The starting design was a 72-residue minibinder, modelled with two helices lying against the strands and loops of a TF-B3 domain-containing protein from Saliceae.

The target sequence: MEPAMSKVVSNSDTKNKRLEFPTESLPAFPIAEGQNSMEFVAFDRVQKPWNFKVSVRNEGRYLKPWLSGEWTDYVHYKGLRKGDKVIITTDDEENGNKRYHIRAERKHLGFWYCIDQQWL

The starting binder: HNYTTRELIRMGRARLRRAIEFNYPRLERLEEQSEEAGGGDPAIRAAVARTKARTILNIFMHNALTRLDDAQ

The predicted pose of the binder on its target:
Amino acid sequence: MEPAMSKVVSNSDTKNKRLEFPTESLPAFPIAEGQNSMEFVAFDRVQKPWNFKVSVRNEGRYLKPWLSGEWTDYVHYKGLRKGDKVIITTDDEENGNKRYHIRAERKHLGFWYCIDQQWL
Amino acid sequence: HNYTTRELIRMGRARLRRAIEFNYPRLERLEEQSEEAGGGDPAIRAAVARTKARTILNIFMHNALTRLDDAQ
């Protein structure tokens, strides 16, 4: 399964109400013509739904997309910190809709592992 | 109570995650101690090796259980 978006979070990403991510990931979040955002639900590993929004700026050649919505809540739920990775994947459903999934990983000794909610 | 396979996998993942989070800071401290000793203390070197191996094993087992959980 190929990720729709993958970002190693910075310290500021864990403090802001949004996660800026690489423009190369934007095609996975289709924004309708004339709009500058799209909303979706991503499910974590325990099938908890997370309401997110992907937005773009409408000016210039520079498109720096960002993820907002329940981002701050997700950071606290996972205990995300600088250096952790957030990964969003998609499944294509037979009706043409996308189903989104989200997970977080932490790296120790050069190896990534999936992290659960921080109090578990 | 009889635990399902999924419950056992998730319990094991949680225990392994806690072990990783406990042992990795300990490993960092041991490596600092080894550096302070110039790398010549065999007991510190052995403790570094054991803790590193344990942490790596815990990560790999956690990842294996993650894959099993995904297959459920």

Every structure and binding outcome here was computed, and none was measured. The binder's I20, Y24, L27, I56, I59 and F60 covered a largely nonpolar patch formed by the target's H108, L109, F111 and Y113. Around it, salt bridges joined binder E21 to target R106, binder R13 to target D116, and binder D69 and D70 to target R45. Each variant was made by substitution in the best binder so far, which I'll call the parent.

Predicted affinity after I20R stood far below the parent's. The isoleucine had rested against target Y113, and with arginine there the binder could not be placed reliably. A long, charged side chain probably suited that aromatic surface poorly.

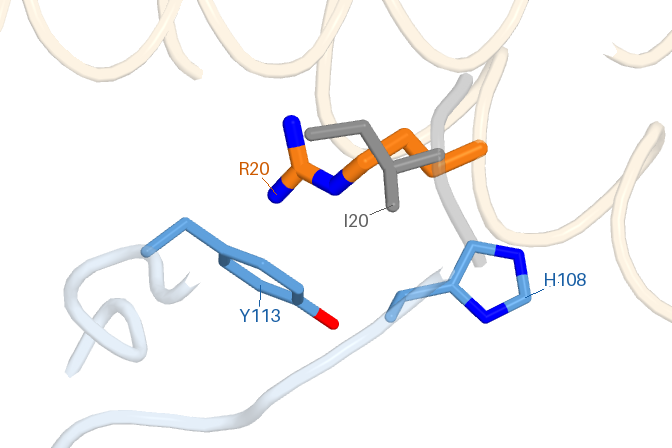
I20R beside target H108 and Y113, with the old side chain gray, the new one orange and target residues blue. The close-ups each come from a single predicted structure, whose polar contacts are dashed; the description keeps to bonds found in a majority of the models.

The takeaway for K52E was that predicted binding improved, and this variant became the parent. The lysine had leaned on target L109, which the glutamate only grazed, so the contacts did not explain the gain. Removing a positive charge near a target face with several arginines may have helped.

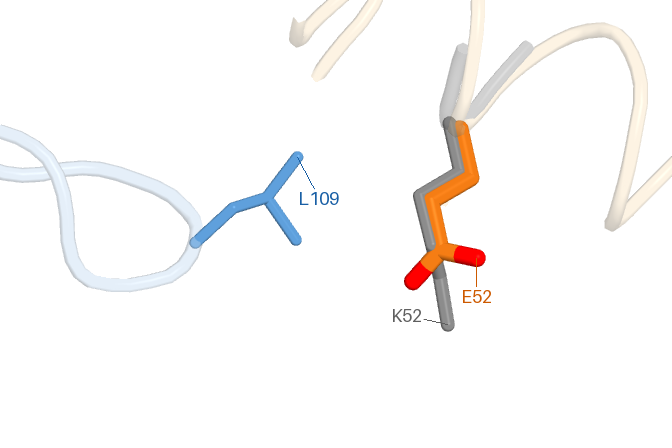
K52E beside target L109.

Checked in silico, Y24A with F60M looked like a wash, and neither was kept. Alanine retained the tyrosine's contact with target H108 but lost L109, while methionine gave up the phenylalanine's contact with target F111. Apparently neither binder ring was essential.

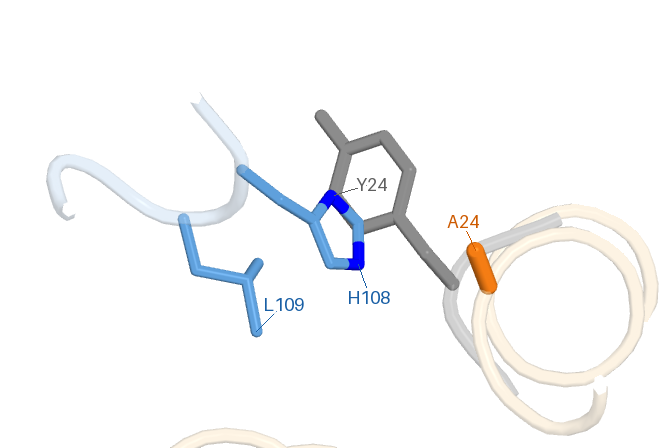
Y24A with target H108 and L109.

With N63Y, the binder was predicted to bind far less strongly. The asparagine had hydrogen-bonded to the backbone of target W112 while lying against Y113, and the variant had no dependable binding position. Tyrosine was probably too large to replace a small amide so close to the target's strand.

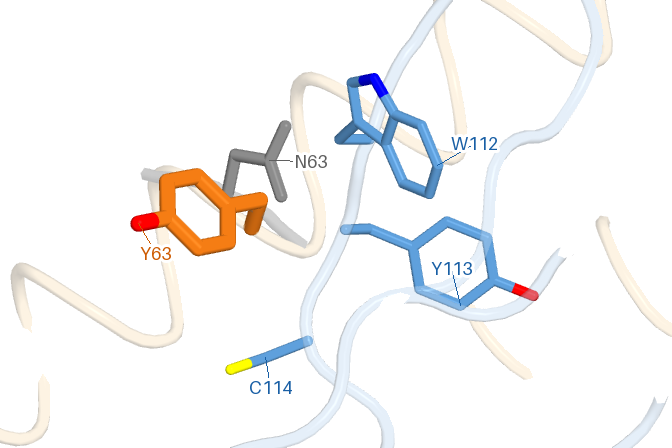
N63Y with target W112, Y113 and C114.

Computed affinity after T66W and D69E fell far below the parent's. Tryptophan pressed against target R45 and C114, which threonine had only brushed, but binder position 69 lost its salt bridge to R45. On the other helix, R13 lost its salt bridge to target D116, and R17 shifted its hydrogen bond from the backbone of D116 to that of target I115. The bulky ring may have displaced these polar contacts, though it was not tested alone.

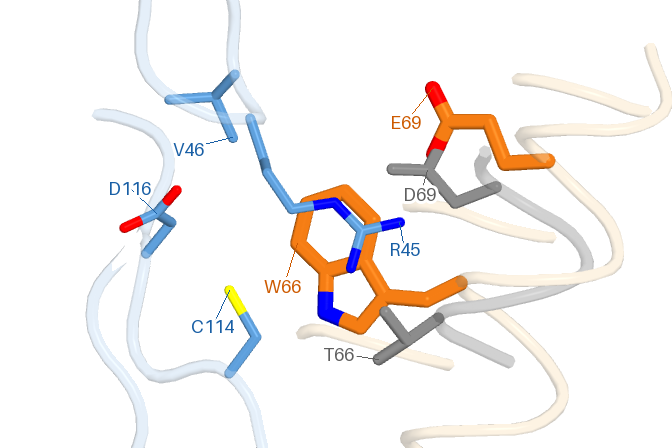
T66W and D69E with target R45, V46, C114 and D116.

For E21M with F60Y, the message was that modelled binding deteriorated sharply. Binder E21 had made a salt bridge to target R106 and a hydrogen bond to Y113, binder F60 had touched target F111, and the variant yielded no trustworthy complex. Methionine cannot replace a carboxylate's polar bonds, which made it a plausible cause, but the tyrosine could have contributed.

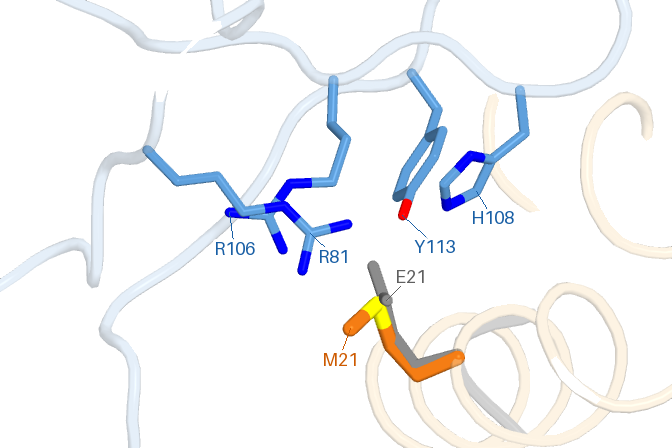
E21M laid onto the parent's pose, with target R81, R106, H108 and Y113.

In silico, R13N with E21K looked like a major downgrade. The old residues had formed salt bridges with target D116 and R106, respectively, and without them the binder's placement was uncertain. Lysine would also have brought a positive charge toward R106. Both variants lacking E21 had thus fared badly, although each carried a second substitution.

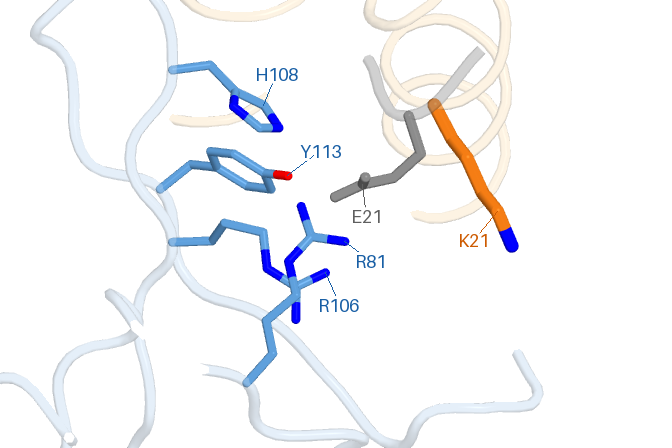
E21K laid onto the parent's pose, with target R81, R106, H108 and Y113.

Once given H62W, the binder was expected to hold the target less strongly. Histidine had contacted target Y113 and C114, whereas tryptophan reached Y113, D116 and W119 and hydrogen-bonded to the C114 backbone. Meanwhile, binder R17 left target I115 and D116 for Q118 and W119. That rearrangement may have cost more than the new contacts repaid.

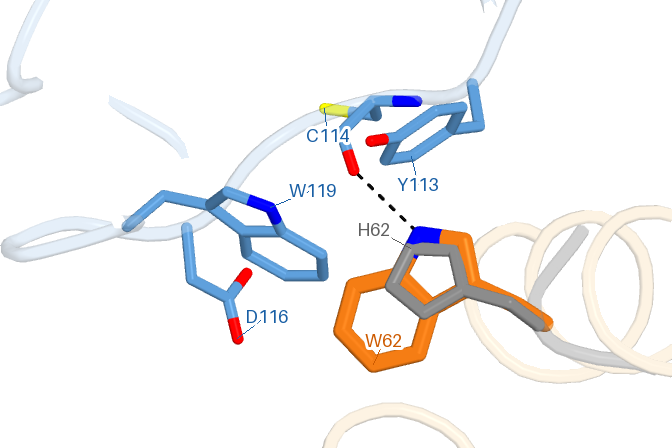
H62W with target Y113, C114, D116 and W119.

Predicted affinity after I56T and D70L lay well below the parent's, and no convincing arrangement emerged. Binder I56 had nestled against target L109 and F111, and binder D70 had paired with target R45. The variant made a greasy contact more polar and a charged contact greasy, and either change could have caused the large loss.

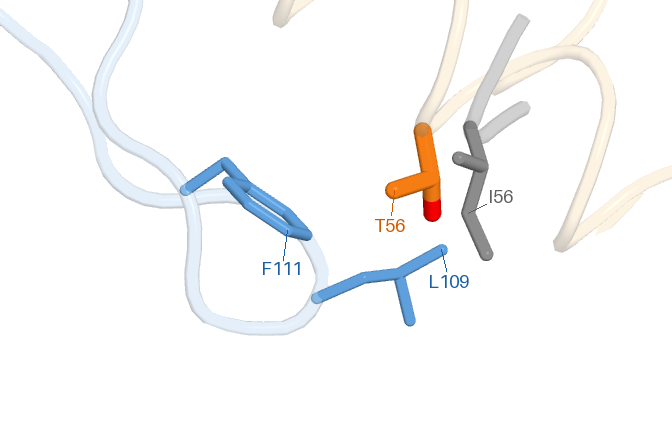
I56T with target L109 and F111.

The verdict on I56W was that computed binding deteriorated greatly. Where isoleucine had fitted against target L109 and F111, tryptophan left the binder without a reliable placement. Hydrophobicity alone was evidently not enough, and the ring probably exceeded the available room.

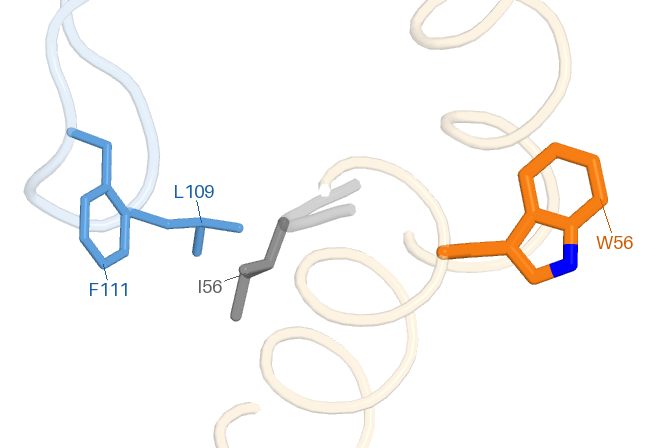
I56W laid onto the parent's pose, with target L109 and F111.

Checked computationally, R17F with Y24A looked like an upgrade, and both joined K52E in the new parent. Arginine had touched target I115 and hydrogen-bonded to the nearby backbone, but it also sat close to the positive target R106. Phenylalanine lay against target Y113, I115 and D116. Binder A24 still touched target H108, while binder H62 lost contact with target Y113. Trading charge repulsion for aromatic packing was a likely explanation, since Y24A had appeared earlier in a neutral pair, but R17F was never tested alone.

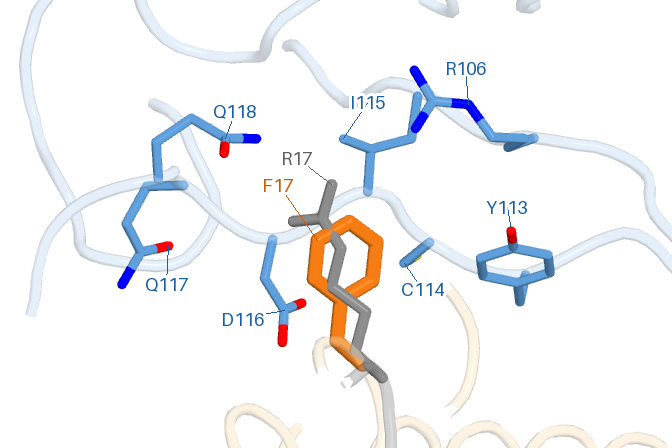
R17F with target R106 and Y113 through Q118.

Carrying R13A and D70G, the binder was predicted to bind less strongly. Alanine only skimmed target D116 and glycine made no lasting contact, so the salt bridges these positions had made to target D116 and R45 were gone. A new hydrogen bond from the binder's A14 backbone to D116, and contact between binder T66 and target C114, apparently did not compensate.

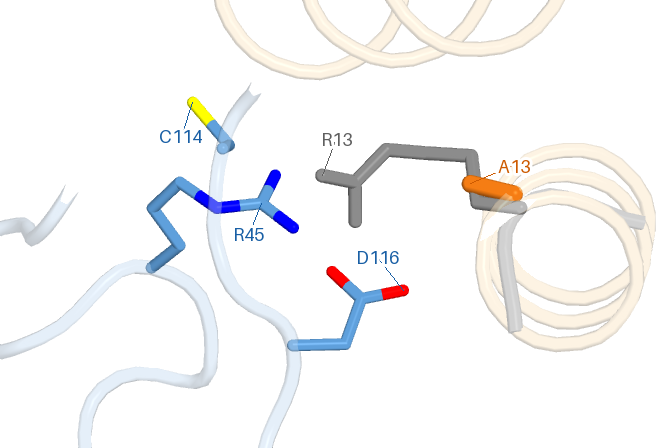
R13A with target R45, C114 and D116.

Modelled affinity after R10N and R18L stood far below the parent's, with no credible docked position. These binder arginines had barely reached target R45 and L120, respectively, so direct contacts did not explain the loss.

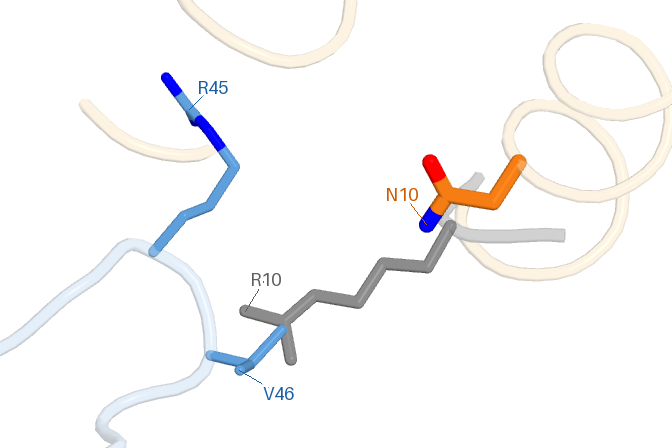
R10N laid onto the parent's pose, with target R45 and V46.

The takeaway for I56L with D69E was that predicted binding held steady, and the parent stayed. Leucine kept the contacts with target L109 and F111, and glutamate kept the salt bridge to target R45. Both preserved the original chemistry. The tolerance of D69E here also pointed toward T66W in the earlier loss, although the parent had since changed.

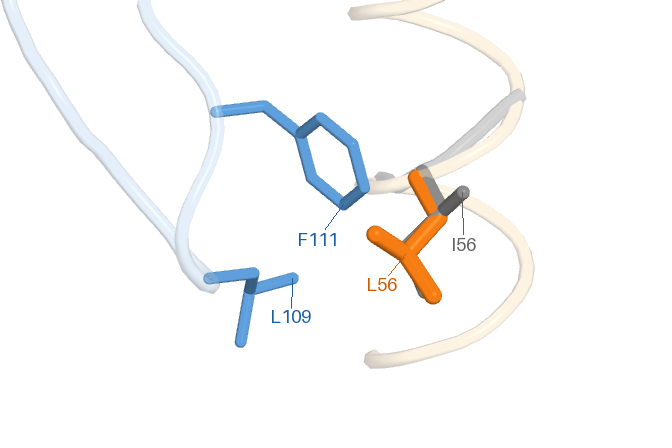
I56L with target L109 and F111.

In silico, A14V with D70W looked like a downgrade. Alanine had grazed target D116, whereas valine met target L120. Tryptophan spread over target R45, R103 and C114, but the salt bridges to R45 from binder positions 69 and 70 both disappeared. Added surface contact seemed a poor exchange for charge pairing.

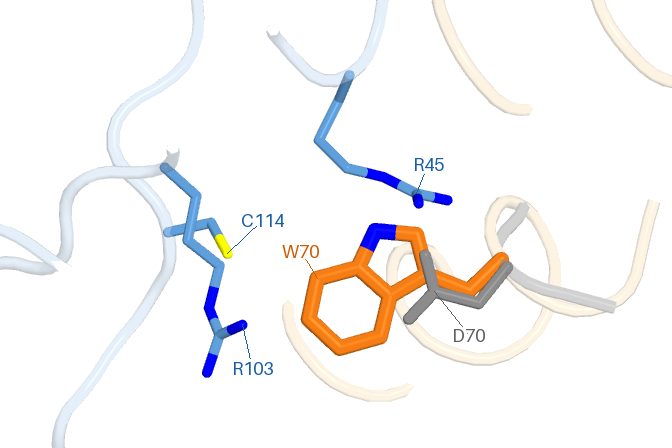
D70W with target R45, R103 and C114.

With A24I, the binder was expected to bind far less strongly. Alanine had sat against target H108, and isoleucine left the complex poorly defined. Size alone could not explain this, because tyrosine had been accommodated in earlier parents. Isoleucine's branching next to the backbone may have crowded this spot.

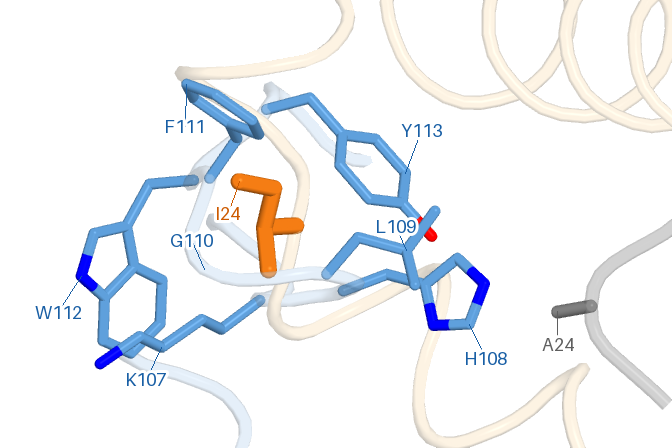
A24I laid onto the parent's pose, with target K107 through Y113.

Predicted affinity after R10Q and E52V stood about level with that of the parent, which was retained. Glutamine brushed target R45 as arginine had. Valine made only slight contact with target L109, against which the glutamate had rested in this parent. This suggested that the earlier gain at binder position 52 owed more to losing lysine than to acquiring a negative charge.

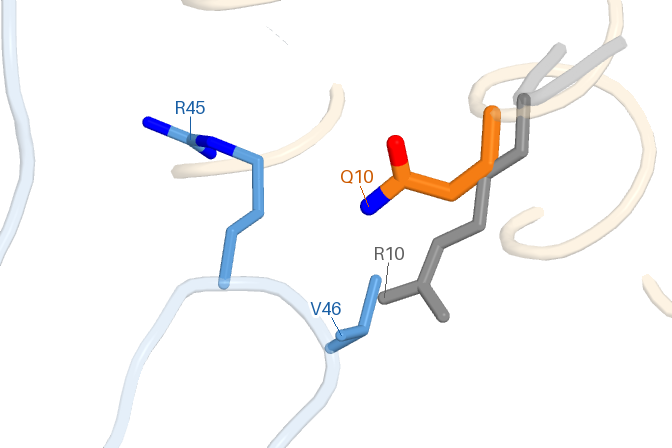
R10Q with target R45 and V46.

The best design overall carried R17F, Y24A and K52E. It was predicted to bind far better than the start, with a confidently modelled interface.

Its sequence: HNYTTRELIRMGRARLFRAIEFNAPRLERLEEQSEEAGGGDPAIRAAVARTEARTILNIFMHNALTRLDDAQ

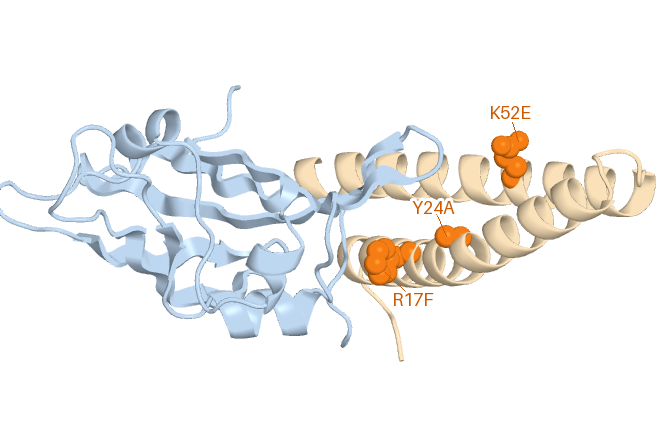
The whole final complex, with the target pale blue, the binder pale orange and side chains that differ from the start as orange spheres.

So what did this target want from a binder? The predictions favored a closely fitted nonpolar centre, with binder F17 and I20 on target Y113, binder I59 on target H108 and Y113, and binder L27 and T55 on target L109. Binder position 56 took isoleucine or leucine against target L109 and F111. Alanine sufficed at binder position 24, and position 52 did well with glutamate or, in a paired substitution, valine.

Around that centre, the predictions favored keeping the polar partners: binder E21 with target R81, R106 and Y113, binder N63 with the backbone of target W112, binder R13 with target D116, and acidic residues at binder positions 69 and 70 with target R45. They disfavored arginine at binder position 20, isoleucine at 24, and large aromatic replacements at 56, 62, 63 and probably 66. Replacing binder R10 and R18 together was also costly, for unclear reasons. Variants that gained contact through bulk while giving up existing salt bridges or hydrogen bonds were consistently predicted to bind worse.